# Refining a minibinder against bacterial Archease

Target, bacterial Archease: MRYEVIAHTADTGIIAYGRTLAELFENAAYGMFDLMFDLAPLVAATEIEIVVEGESIRDLLFGWLSELLFRFEVDGQVWCRFRVGIESDRIRALVGGTQAAPLQLRGSPIKAVTLHGLEVIRKGPGWAATVIFDV

Starting binder, 82 residues: DVEEIARRRAEKLVEEIIERLREKGYEVYGIELKLLRVQFIPESGKYLFRFRVRVEVKDPDGKEKRKIYYFVILVNKEDDNQ

Backbone model:
């Protein structure tokens, strides 16, 4: 399971999962965009590289998701493919996307990633992250 | 000066990218590092800096290409002491 929706609160959010931190970051990004667009049939037509530098995993996750949302907003690209590498105090990622214009929005657009309840925890041999969005 | 800290970190990342490109046989002939936005995040006491890096290269076959990178750098407000 990549992620699940937090369905029983007034807030919109996800719980993302990963066997590694890299997979967790990939699945959190996937979950964020999958709330807005059906990602499964999409084929990436463009690719960008993102580097996030920060002092904690929480900072890295916040910066990562916030940048993806910023790129969607300013470039009109729905991101659908994510390959994350984690080094010390940074991540490097290759991100694939496609034009948003022909796609149908399937929920309220996400305005921002919040720090409210944002956490990354170990879950058995893997990881989970809670992310709350401003819609 | 948190902006100066962020720029030094971004420039170091640019140097790393150029080194990797050259190791793969690319010739680098142009670089632009542009600060896009600064955002203070009160809940964490950090600034979020967004940069775009545009690198003009020739691949090993001599074909000209442009590579785009986006950097996000979080800087603690109290890191001025470095």

The site combines a target strand, I48 to E53, with a helical face carrying F62, E67 and F70. The binder's third strand pairs with that target strand, while its first two strands meet the helical face. Every structure and outcome here is computed rather than measured.

Each step places mutations in the parent sequence, the best binder so far.

## Step 1

Problem: Binder I41 packs on target F62, Y69 on target E49, and L74 on target D59. What does I41→L/Y69→F/L74→F do?

Solution: Predicted binding is far weaker, and no reliable pose emerges. The mutations look conservative, but their effects cannot be separated.

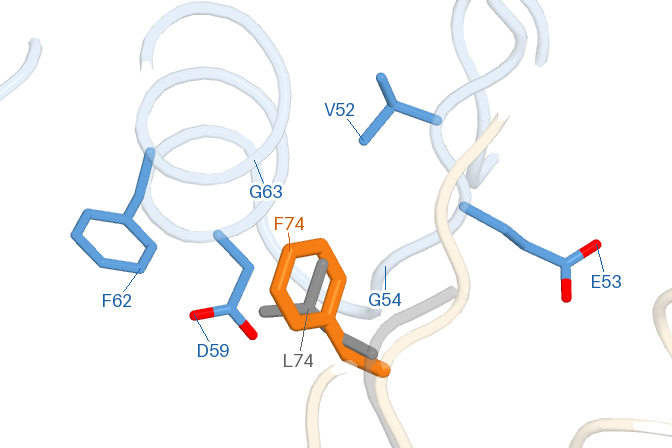
L74→F near target D59, F62 and G63, with the old side chain gray, the new one orange and target residues blue. Only one of the repeated predictions is pictured each time, with dashes for its possible hydrogen bonds; the text follows the consensus of the predictions, so the two can differ.

## Step 2

Problem: Binder L13 rests on target V51 and R90. Binder Y70 pairs with the target strand and contacts target I48 and R71. How does L13→E/Y70→R fare?

Solution: The calculation strongly disfavors it and finds no dependable placement. Charges replacing hydrophobic packing may be responsible, with possible repulsion from target R71.

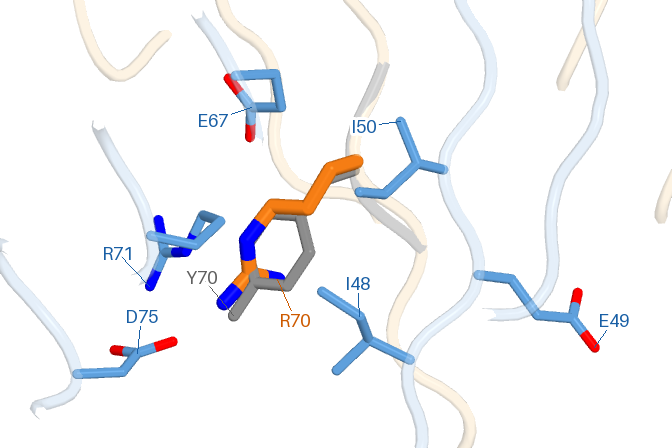
Y70→R near target I48, E67 and R71.

## Step 3

Problem: Binder L36 grazes target R71, L48 packs on target F62, and D79 sits near the like-charged target E55. What follows from L36→K/L48→K/D79→K?

Solution: It scores far below the parent sequence. Binder K48 loses target F62, K36 makes no lasting contact, and K79 only brushes target E55. Lost hydrophobic packing probably outweighs any relief of repulsion.

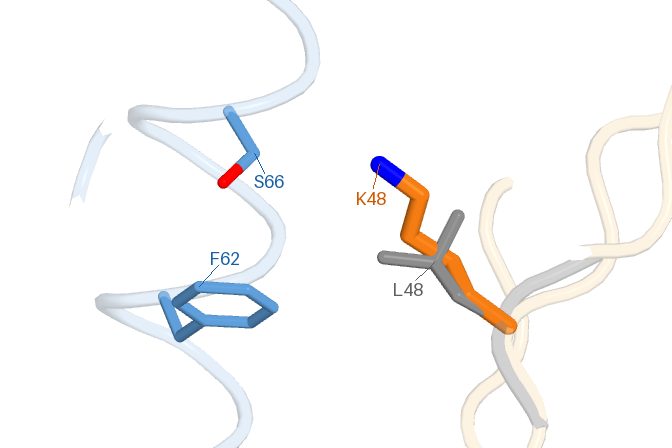
L48→K beside target F62 and S66.

## Step 4

Problem: Binder R20 has no consistent partner, while E43 lies against target L115. What is expected of R20→I/E43→K?

Solution: Predicted affinity is much lower. The binder docks differently, with I20 on target R58 and L115 and K43 grazing target A101. One or both original charges may help set the orientation.

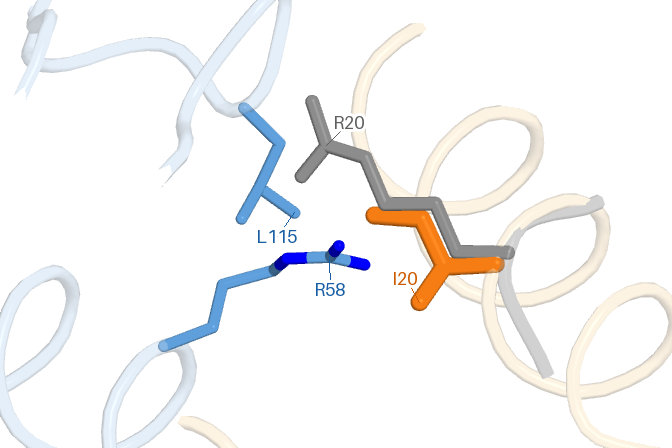
R20→I with target R58 and L115.

## Step 5

Problem: Binder L48 touches target F62, and F71 touches target V51. How does L48→M/F71→L compare?

Solution: The calculation favors it, and it becomes the parent sequence. Binder M48 keeps target F62 and adds target S66, while L71 retains target V51. Flexible methionine may fit the helical face better, though either mutation could supply the gain.

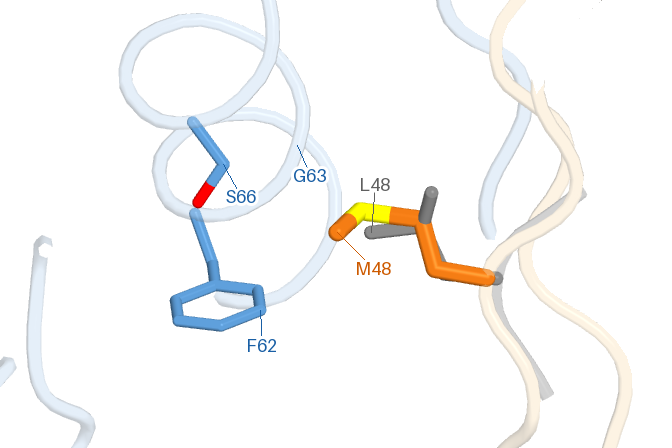
L48→M beside target F62, G63 and S66.

## Step 6

Problem: Binder Y69 packs on target E49, and I73 skims target E53. What does Y69→F/I73→V change?

Solution: Predicted binding is about the same, so the parent sequence stays. Both contacts persist, suggesting that the lost hydroxyl and methyl groups contribute little here.

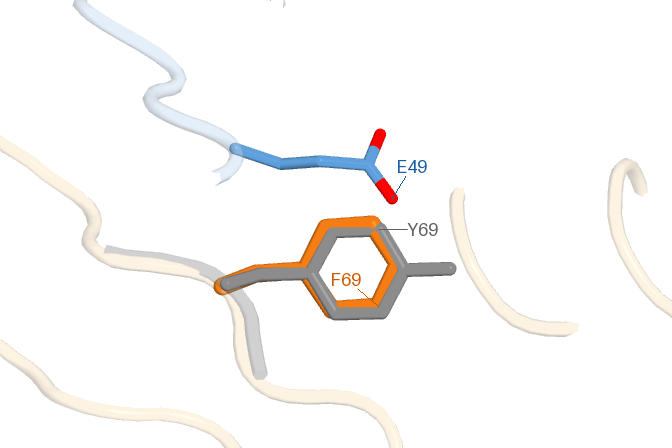
Y69→F beside target E49.

## Step 7

Problem: Binder R9 contacts target E53, E16 forms salt bridges with target R90 and R92, and M48 covers target F62 and S66. Where does R9→Q/E16→Y/M48→L land?

Solution: It lands far below the parent sequence, without a trustworthy pose. Leucine at binder position 48 allowed docking earlier, so suspicion falls on the charges removed from the binder's helix.

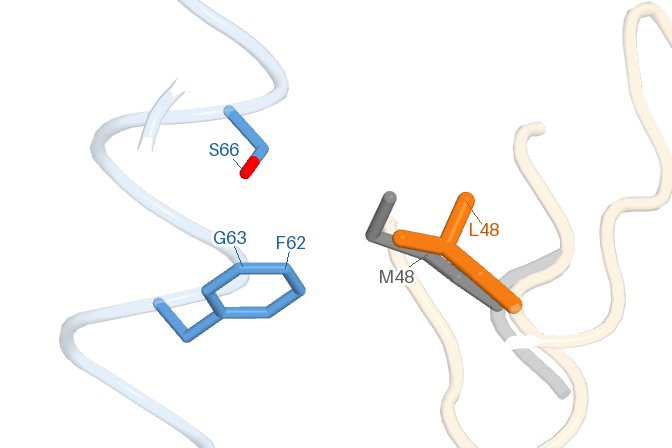
M48→L near target F62, G63 and S66.

## Step 8

Problem: Binder R50 forms a salt bridge with target E67 and packs on target F70. Binder I73 grazes target E53, while L74 contacts target D59 and the backbone of target E53. What about R50→Q/I73→V/L74→F?

Solution: Predicted affinity is higher, and this becomes the parent sequence. Binder Q50 hydrogen-bonds to target E67 and keeps target F70, while V73 still grazes target E53. Binder F74 gives up the backbone bond but spreads across target D59, F62 and G63.

Elsewhere, binder L36 gains target F70, and binder I41 gains target L115. The ring at binder position 74 plausibly fills space left by the target's glycine, although no variant isolates its contribution.

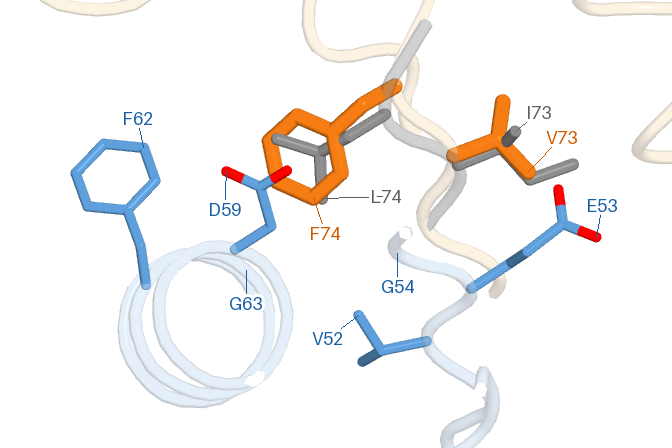
L74→F/I73→V near target E53, D59, F62 and G63.

## Step 9

Problem: Binder L71 packs on target V51, and V73 lightly touches target E53. How does L71→Q/V73→F perform?

Solution: It is expected to be a much weaker binder, and its placement is uncertain. Glutamine may suit the hydrophobic contact poorly, or phenylalanine may crowd the paired strands.

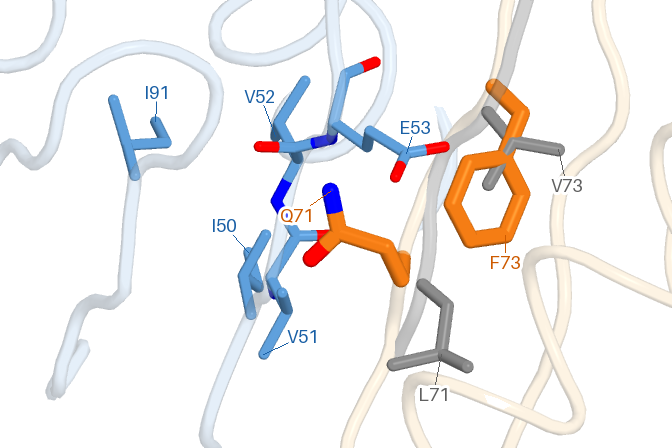
L71→Q/V73→F along target V51, V52 and E53.

## Step 10

Problem: Binder L13 contacts target V51 and R90, whereas Y29 has no regular partner. What comes of L13→I/Y29→E?

Solution: It scores level with the parent sequence, which is retained. Binder I13 holds target V51 and trades target R90 for E53, while E29 stays clear. Keeping a hydrophobic side chain on that valine may be enough.

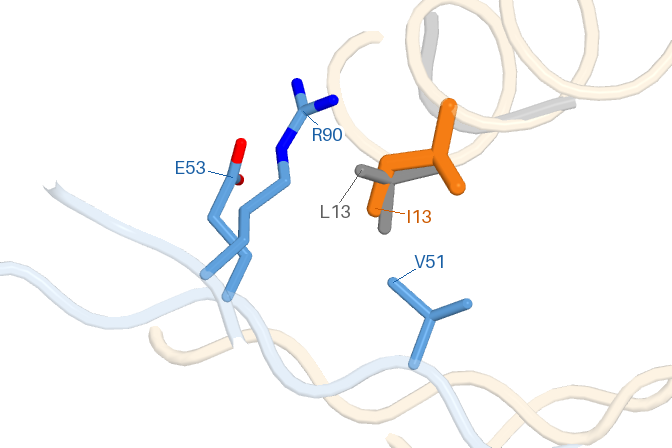
L13→I near target V51, E53 and R90.

## Step 11

Problem: Binder E4 makes no lasting target contact, and L13 sits on target V51 and R90. What does E4→R/L13→I bring?

Solution: Predicted affinity is essentially unchanged, and neither mutation is kept. Binder R4 finds no partner, and I13 again meets target V51 and E53. Binder E16 loses its salt bridge to target R92, which therefore seems dispensable.

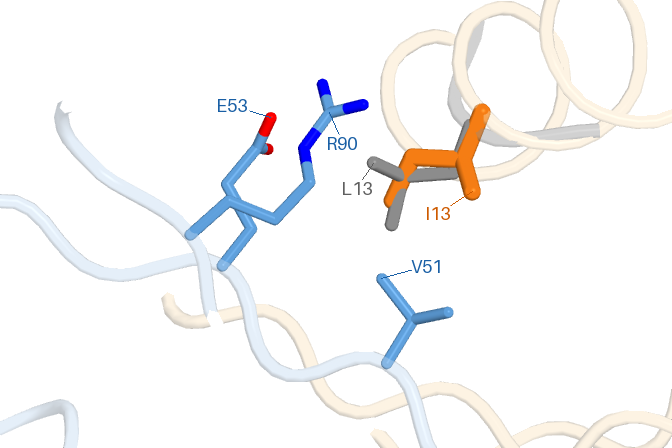
L13→I with target V51, E53 and R90.

## Step 12

Problem: Binder K12 lacks a stable partner, I17 brushes target R92, and Y69 packs on target E49. How is K12→R/I17→L/Y69→F judged?

Solution: It is heavily disfavored by the calculation, with no convincing pose. The original contacts do not explain so large a drop.

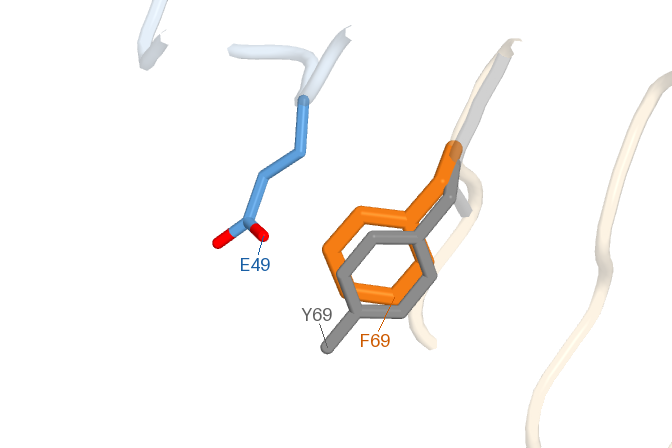
Y69→F next to target E49.

## Step 13

Problem: Binder I41 now packs on target F62 and L115, with Y69 still on target E49. What happens with I41→L/Y69→F?

Solution: Predicted binding is much weaker, and docking is unreliable. Since Y69→F was tolerated in step 6, isoleucine's branched, strand-friendly shape may matter at binder position 41. However, that step used a different parent sequence, so Y69→F is not cleared.

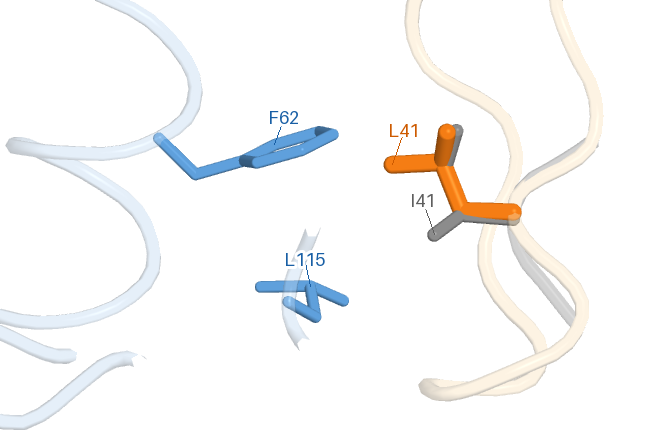
I41→L near target F62 and L115.

## Step 14

Problem: Binder K12 makes no steady contact, R37 lies on target F70, and L71 on target V51. What results from K12→E/R37→I/L71→F?

Solution: The variant scores far below the parent sequence and has no credible pose. Phenylalanine at binder position 71 docked before, so losing arginine's long reach across target F70 is one candidate explanation.

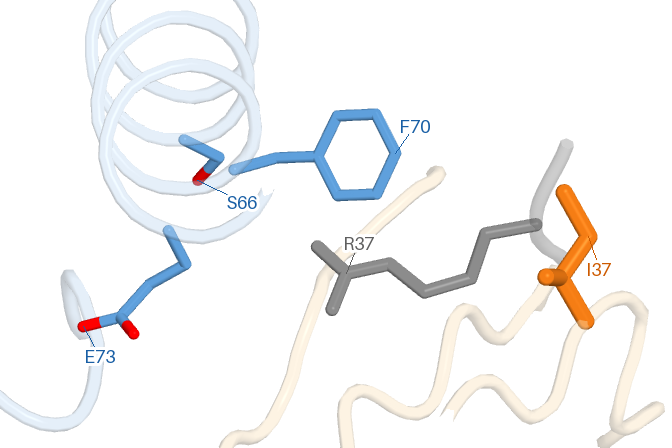
R37→I near target S66, F70 and E73.

## Step 15

Problem: Binder I41 touches target F62 and L115, and Q50 meets target E67 and F70. Binder V72 pairs with the target strand and packs on target V52 and E67. How does I41→F/Q50→K/V72→Y do?

Solution: Predicted affinity falls sharply, and the pose cannot be trusted. The added rings may overcrowd the interface, particularly where the strands pair.

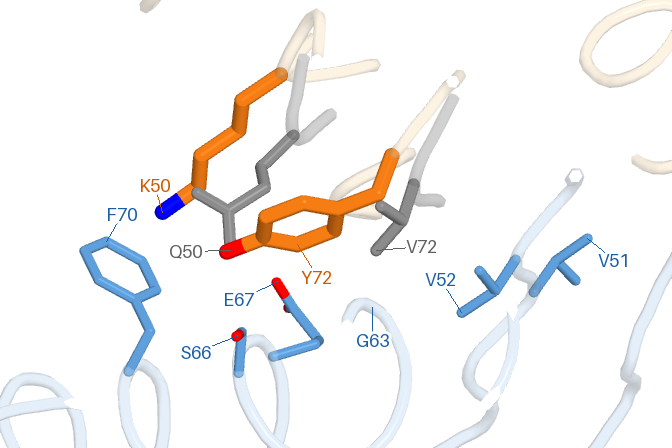
V72→Y/Q50→K near target V52, E67 and F70.

## Step 16

Problem: Binder L71 packs on target V51, and F74 covers target D59, F62 and G63. What is the effect of L71→M/F74→Y?

Solution: It is expected to be a weaker binder. Binder M71 only skims target V51. Binder Y74 hydrogen-bonds to the backbone of target D59 and G63 but stops packing on target F62 and G63. The new polar bonds apparently do not repay the lost packing.

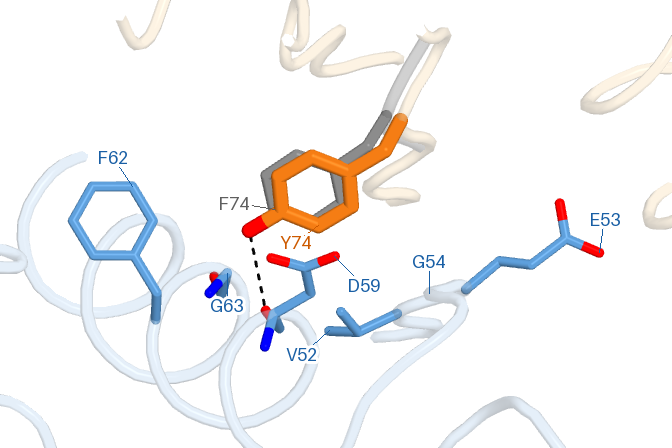
F74→Y beside target D59, F62 and G63.

## The resulting design

The best design comes from step 8 and carries L48→M/R50→Q/F71→L/I73→V/L74→F. Its modelled interface is confident, and its predicted binding is stronger than the starting binder's.

Final sequence: DVEEIARRRAEKLVEEIIERLREKGYEVYGIELKLLRVQFIPESGKYMFQFRVRVEVKDPDGKEKRKIYYLVVFVNKEDDNQ

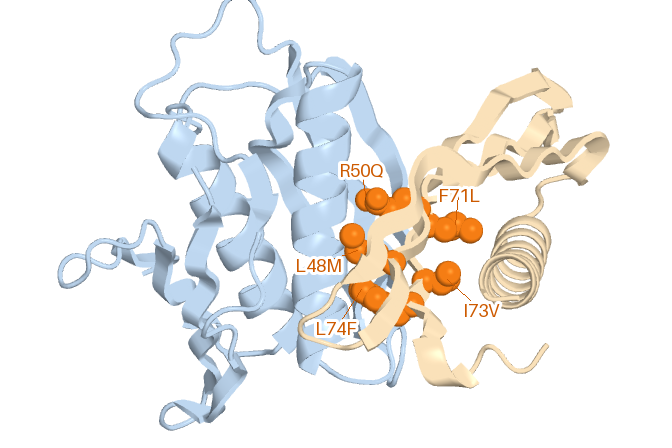
The final complex, with the target pale blue, the binder pale orange and side chains that differ from the start as orange spheres.

## What this target wants

The predictions favor backbone pairing of binder Y70 and V72 with target E49, V51 and E53. Around that pairing, they favor hydrophobic packing: binder I41, M48 and F74 on target F62, and binder L71 plus leucine or isoleucine at position 13 on target V51.

Target F70 is covered by binder L36, R37 and Q50, whose neutral amide also serves target E67. Complementary charges line the edges, with binder K46 facing target E55 and D59, and binder E16 facing target R90 and R92.

The calculations disfavor variants that put charges at binder positions 13, 48 or 70, add rings at 41, 72 or 73, replace I41 with leucine, or introduce polar groups at 71 or 74. These mutations always came with others, so each warning remains an inference.